# Substitutions in a minibinder against a bacterial STAS domain protein

A tryptophan on a strand near the target's C-terminus was the most distinctive residue of the site, which also took in a neighbouring helix. The target was a bacterial STAS domain-containing protein, and the starting design was a 66-residue minibinder.

Target sequence: MEQHCPLDTLLICGVPVLQWRGAMSSFALRRCQQILQALAHNGYREIVLDLQQAVAGAPREWQHLLNALEKMLPAHTRAEVVLPASNAPMHHLKRMRVAPSVALALSHITRMPAASLQAALTTHVRWQEIRDEE

Starting binder sequence: MSRSKKLTISAERVGDELVIKFTLSDRDDDDDRRRRVYLATIDLNDGNTREYIRFFPFLFSLILSD

The predicted pose of the binder on its target:
Amino acid sequence: MEQHCPLDTLLICGVPVLQWRGAMSSFALRRCQQILQALAHNGYREIVLDLQQAVAGAPREWQHLLNALEKMLPAHTRAEVVLPASNAPMHHLKRMRVAPSVALALSHITRMPAASLQAALTTHVRWQEIRDEE
Amino acid sequence: MSRSKKLTISAERVGDELVIKFTLSDRDDDDDRRRRVYLATIDLNDGNTREYIRFFPFLFSLILSD
């Protein structure tokens, strides 16, 4: 009955960071696509997808999920993706790049040293969508 | 106009954070359980206030498209 959006959107040093906490359901994927389209419409073409807390079914499903996420990217959008710690970067992606951490992803996008970004990771705007449960 | 929507905006300071609550509901629906709530939490100690202001068009476009 109730559908929770597992996505929070952060803004860190001018870069949107989509934090995914929970199942990568069809609902969550559709919402992710809507958020990505809104970001692109508003000029945010370089983003971070933080999947460290995302839950997929089986480990081998991660390749399918990453391919689906890449296909959702709006035109000219590029993404840095941070995977759960148990995953190694071994995927062939054309418009996404697997990054070891959010700090390194942000460092690559902003050209700032990762150490300089340490404080910024604690200061941000957090956008949350809360669906009524009843 | 049965498709009219009501957007309520409130803001509250909670410690070092500004919490802005957006509530979107249907004007013709008296069932508050169909409302949608969005929260923007802003760190007031952050020196990047201009970045936060420029992020609001994205937030509004997302609310209005939902």

The binder's third strand paired through its backbone with the target strand carrying this tryptophan, W127, while the binder's helix lay against target I35, A38, L39 and N42. All structures and binding changes were computed, and none was confirmed by measurement. Each candidate was built on, and compared with, the best design so far, called the template.

## D46L/P57S

Binder D46, in a loop, hydrogen-bonded to target T123, and P57, in the helix, only grazed target N42. With both substitutions present, the predicted hold on the target tightened, and the candidate became the template. L46 lay against target T122 and H124, and S57 hydrogen-bonded to N42. Nonpolar contact in the loop and removal of a helix-straining proline may both have helped.

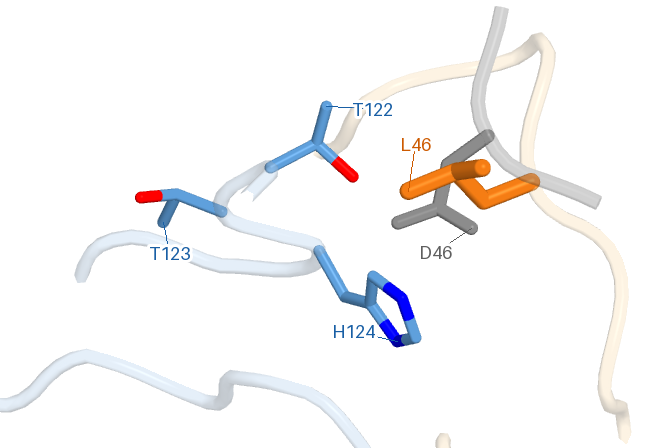
D46L beside target T122, T123 and H124, with the old side chain gray, the new one orange and target residues blue. Each close-up shows one of several predicted models, with close polar atoms joined by dashes; the discussion ignores those that don't recur across predictions.

## E51L/R54N

In the binder's helix, E51 touched target L11 and hydrogen-bonded to H124 and the G14 backbone, while R54 rested on target Y44. This variant was predicted to be a weaker binder than the template. N54 still reached Y44, but L51 made only glancing contacts. Leucine's side chain cannot form hydrogen bonds, which may explain the loss.

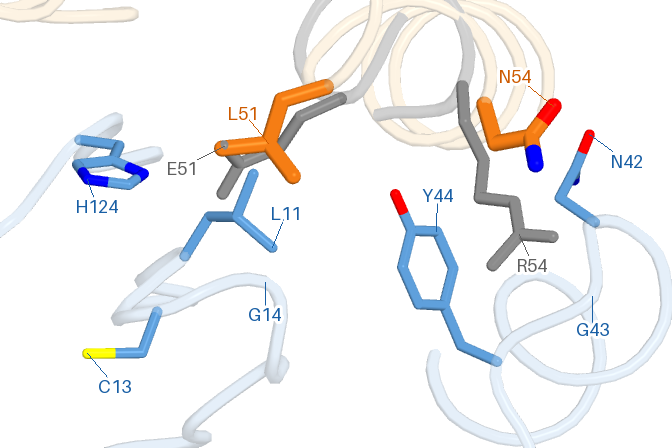
E51L/R54N near target L11, G14, Y44 and H124.

## R36Q/A40K/D43G/F55W

On the binder's third strand, R36 sat near the like-charged target R31, A40 touched W127, and D43 paired with the H124 backbone. Helix residue F55 contacted target T9, L11, Y44, V125 and W127. The computed effect on binding was negative. The binder shifted, losing backbone pairing with target H124 and I130, while K40 paired with T9 and W55 left V125 and W127 for L10, P16 and L39. Added bulk and a flexible glycine probably disturbed the strand pairing.

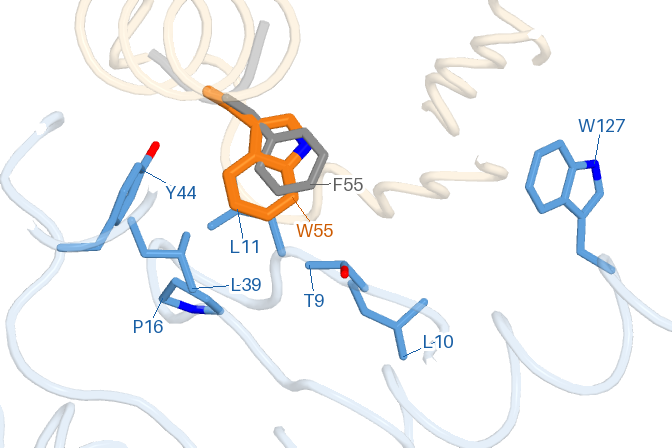
F55W among target T9, L10, L11, P16, L39, Y44 and W127.

## R33E/L39R/F58W/D66Q

Binder loop residue R33 brushed target D132, and strand residue L39 paired with the Q128 backbone and touched I130. Helix residue F58 contacted target T9, I35, A38, L39 and N42, and terminal D66 formed a salt bridge with R31. The variant was predicted to associate far less readily than the template. No reliable bound arrangement emerged, so contacts could not identify the cause.

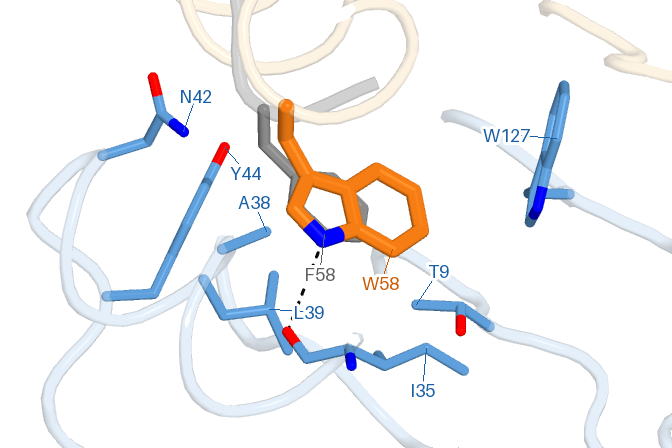
F58W with target T9, I35, A38, L39, N42 and W127.

## R35Y/S57L

Binder R35, in a loop, made a backbone hydrogen bond to target D132, and S57 bonded to target N42. In the modelled complex, the variant bound less favorably. The binder moved, Y35 only skimmed target D132 and E133, and L57 had no lasting contact. Both polar partners were probably better served by the original residues.

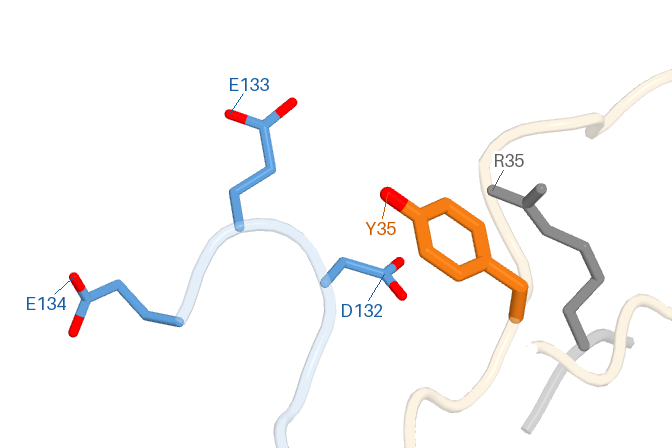
R35Y near target D132, E133 and E134.

## V37W/L62Y

Binder strand residue V37 paired with and lay against target I130, while helix residue L62 contacted target R31, Q34, I35 and A38. This form was predicted to perform worse than the template. W37 kept the same contacts, and Y62 hydrogen-bonded to target E129, but the binder's S57 bond to N42 and D66 salt bridge to R31 disappeared. The larger ring at 62 may have unsettled the helix.

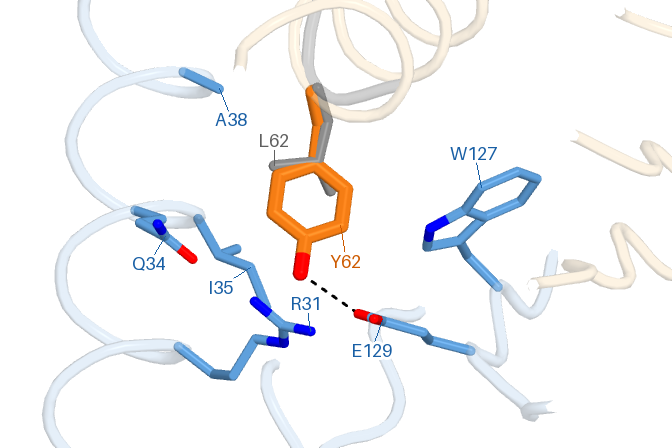
L62Y among target R31, Q34, I35, A38 and E129.

## S57G/F58Y

Binder S57 hydrogen-bonded to target N42, and F58 sat against the target helix and T9. With this pair, the predicted hold loosened. Y58 kept its neighbours and added hydrogen bonds to target T9 and N42, whereas G57 lost its bond. Glycine's poor helix propensity, or the cost of burying a hydroxyl, may have outweighed the additions.

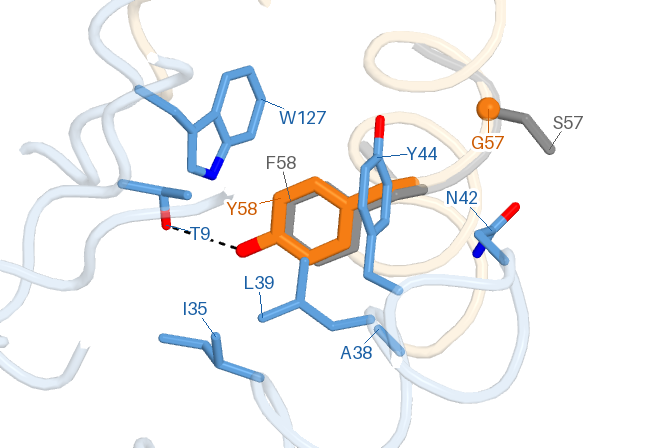
F58Y and S57G near target T9, I35, A38, L39 and N42.

## R54Q/F58L/L59Q/D66E

Along the binder's helix, R54 touched target Y44, F58 met the target helix and L59 touched W127; beyond it, D66 bridged to R31. The variant was predicted to be a much weaker binder. Q54 lost contact, L58 reached Y44 but no longer T9 or I35, Q59 stayed on W127, and E66 scarcely met R31. Thinner nonpolar packing was a plausible cause, though not an isolated one.

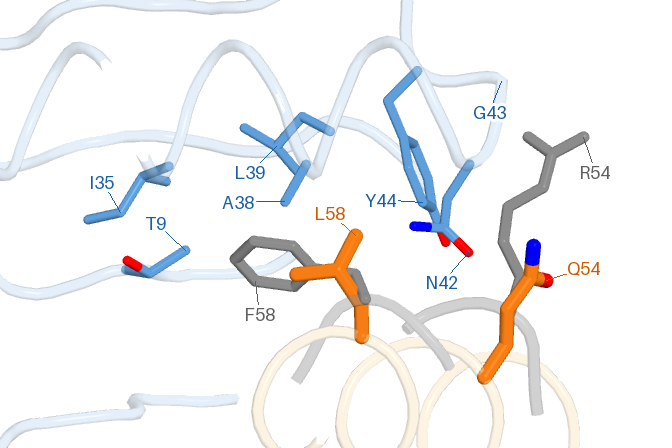
F58L and R54Q near target T9, I35, L39, N42 and Y44.

## Y38E/A40D/Y52V/F55Y

Binder strand residues Y38 and A40 both touched target W127, and Y38 also touched E129. In the helix, Y52 and F55 met target V125, with F55 also reaching L11 and W127. The computed effect was strongly negative, and no dependable complex was obtained. Carboxylates beside the tryptophan ring and the acidic E129 were probably unfavorable, but no contacts were available to confirm this.

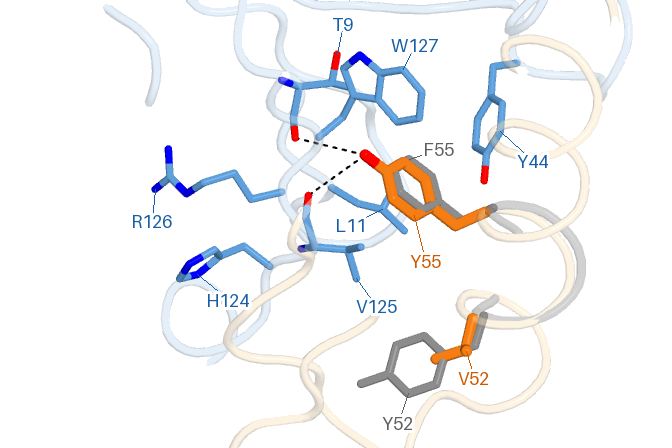
F55Y and Y52V with target L11, Y44, V125 and W127.

## L39R/L59A

Binder L39 paired with the target Q128 backbone and touched I130, while L59 rested on W127. The variant was predicted to associate far more readily and became the template. R39 kept those contacts and added a hydrogen bond to Q128. A59 still touched W127, binder F58 now reached it too, and binder R35 formed a salt bridge with target D132. The smaller alanine may have let the helix settle around the tryptophan, although the substitutions were not separated. The earlier predicted loss involving L39R evidently depended on the accompanying changes.

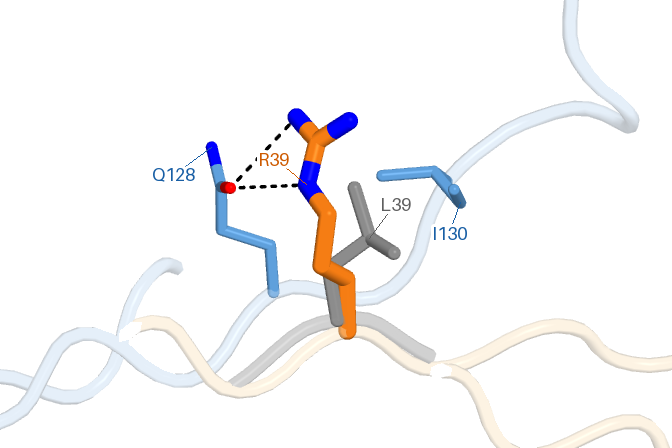
L39R beside target Q128 and I130.

## F58W/L62Y

Binder F58 now spanned the target helix and W127, and L62 lay along target R31, Q34, I35 and A38. The modelled variant bound less favorably. W58 kept its contacts and hydrogen-bonded to the target I35 backbone, while Y62 exchanged R31 and A38 for W127. As in earlier candidates, larger, more polar rings here seemed to fit poorly despite an added bond.

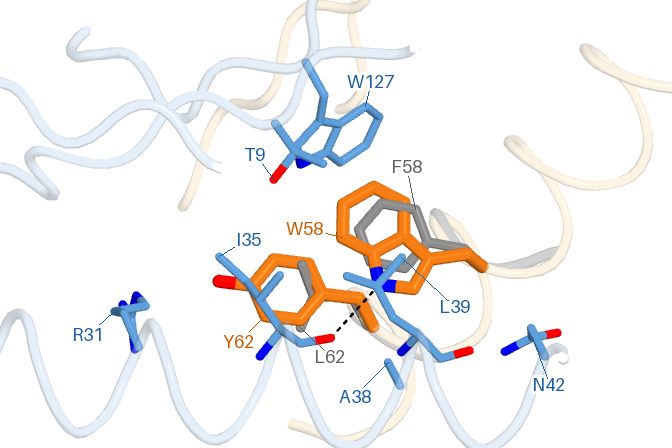
F58W/L62Y among target R31, I35, A38, N42 and W127.

## R39Q/L46K

Binder R39 hydrogen-bonded to target Q128 and touched I130, and L46 touched target H124. This form was predicted to perform on a par with the template, which was retained. Q39 kept the backbone pairing and I130 contact without the extra bond, and K46 lay against target T122 and H124. Unless the effects cancelled, neither arginine nor leucine was essential, perhaps because other long side chains could supply similar packing.

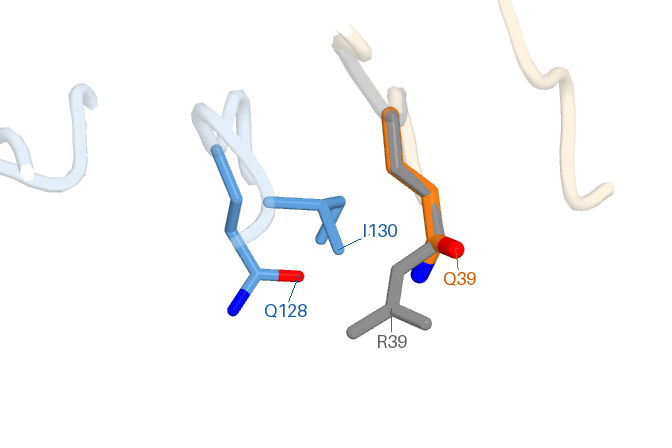
R39Q beside target Q128 and I130.

## Y52F/A59F

In the binder's helix, Y52 touched target V125 and A59 touched W127. With both substitutions, the predicted hold loosened. Each phenylalanine kept its predecessor's partner, but binder E51 lost target L11 and its bond to H124. Bulk at 59 may have displaced the helix, consistent with the earlier predicted gain involving alanine, though the missing hydroxyl at 52 could also have mattered.

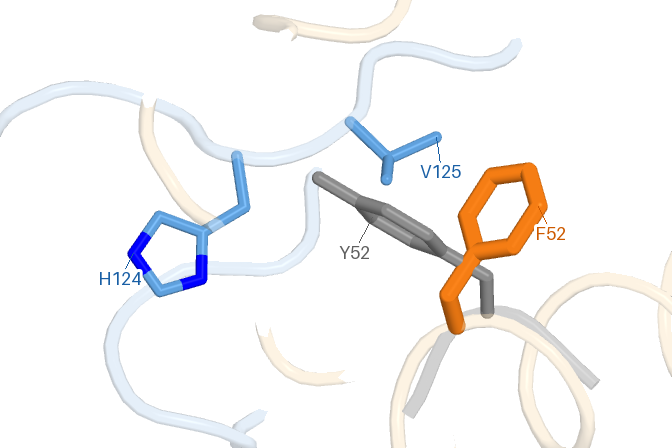
Y52F near target H124 and V125.

## F55L/A59S/L62A/I63V

Binder helix residues F55, A59 and I63 all touched target W127, with F55 also reaching T9, L11 and V125, while L62 met the target helix. The variant was predicted to be a far weaker binder. It could not be placed on the target with confidence. Shrinking several nonpolar side chains and adding a hydroxyl probably eroded the helix's hydrophobic face.

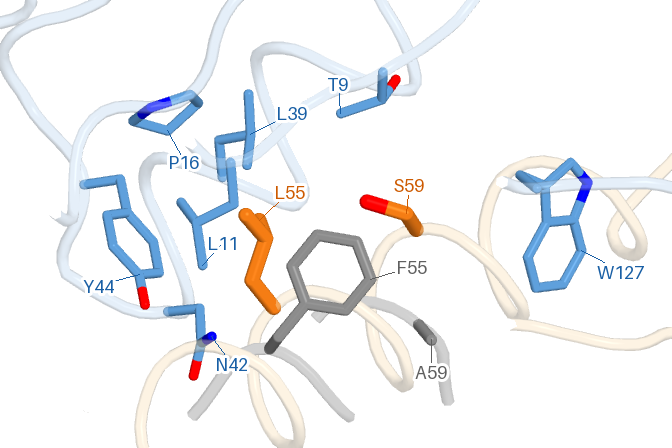
F55L and A59S with target T9, L11, Y44 and W127.

## R36Q/I63V

Binder strand residue R36 lay near target R31, and helix residue I63 touched W127. The computed effect was about neutral, so the template stayed. Q36 made no persistent contact, and V63 still reached W127. Removing the like-charge pairing brought no evident benefit, and neither substitution seemed likely to have driven the earlier losses in which it appeared.

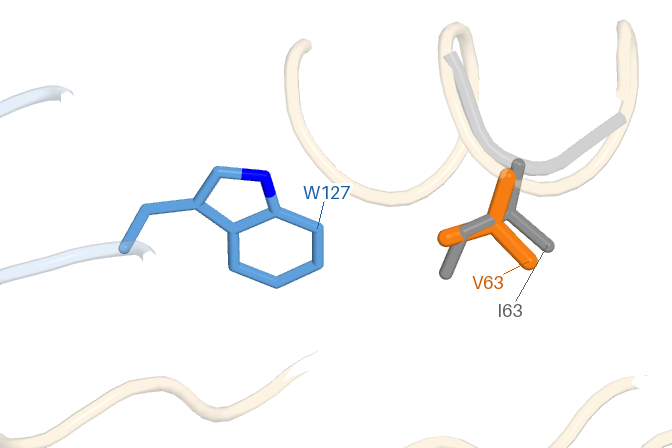
I63V beside target W127.

## Y38W/G47I/S61T/D66Q

Binder strand residue Y38 touched target W127 and E129, and loop residue G47 grazed H124. Helix residue S61 hydrogen-bonded to target N42, and D66 bridged to R31 but sat near the like-charged E129. The variant was predicted to associate more readily and became the template. W38 covered target W127, Q128 and E129, and T61 kept the N42 bond while adding contact with A38 and H41. I47 and Q66 made only marginal contacts, and binder R36 gained a salt bridge with E129. Broader packing and relief of charge repulsion may have contributed together.

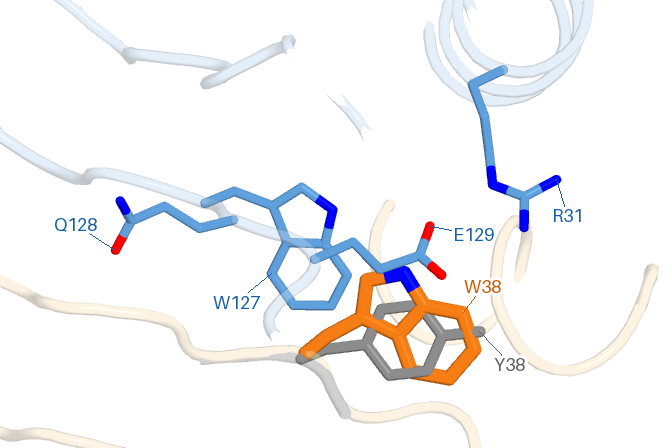
Y38W near target R31, W127, Q128 and E129.

## I42H/L46I

Binder strand residue I42 touched target V125, and loop residue L46 lay against T122 and H124. The modelled variant bound far less favorably. H42 still met V125, but I46 only brushed T123, and binder E51 lost its bond to H124. A polar ring against valine, or beta-branching in the loop, may have disrupted this end of the paired strands.

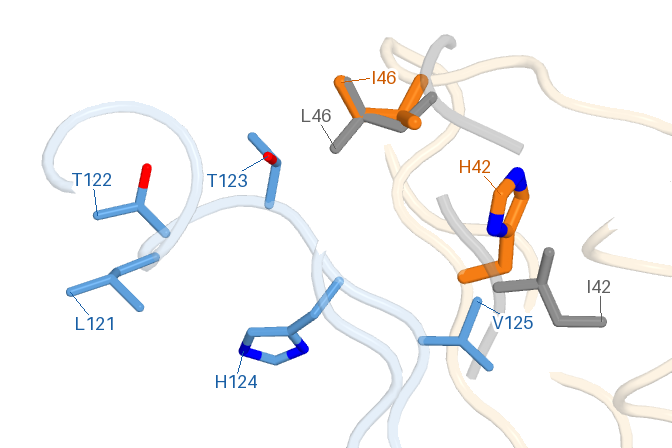
L46I and I42H near target T122, T123, H124 and V125.

## The best design and what the predictions favored

The best design carried Y38W/L39R/D46L/G47I/P57S/L59A/S61T/D66Q. It was predicted to bind far better than the starting design, with a confidently modelled interface.

Final binder sequence: MSRSKKLTISAERVGDELVIKFTLSDRDDDDDRRRRVWRATIDLNLINTREYIRFFSFAFTLILSQ

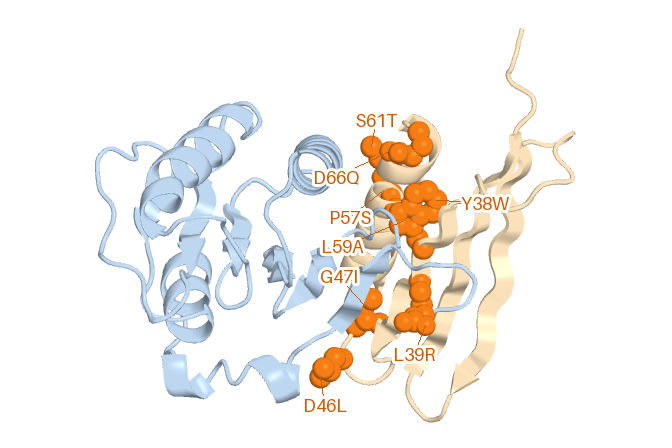
The whole final complex, with the target pale blue, the binder pale orange and side chains that differ from the start as orange spheres.

The predictions favored a binder strand whose residues 37, 39, 41 and 43 paired with the backbone of target I130, Q128, R126 and H124. Around target W127, they favored nonpolar side chains of mixed size: aromatic at binder 22, 38, 55 and 58, alanine at 40 and 59, and isoleucine or valine at 63. Binder I42 against target V125 and L62 against the target helix extended this surface.

At the margins, the favored designs had serine at binder 57 and serine or threonine at 61 for target N42, and glutamate at 51 for H124. Position 46 accepted leucine or lysine, and 39 arginine or glutamine. In the final model, binder R35, R36 and R39 met the target's acidic D132, E129 and E134.

Candidates were predicted to bind worse when they replaced F55, F58 or L62, put charges at binder 40, added bulk at 59, removed the side-chain hydrogen bonds at 51 or 57, or combined histidine at 42 with isoleucine at 46. Because every candidate changed several residues, these preferences remained inferences from combinations.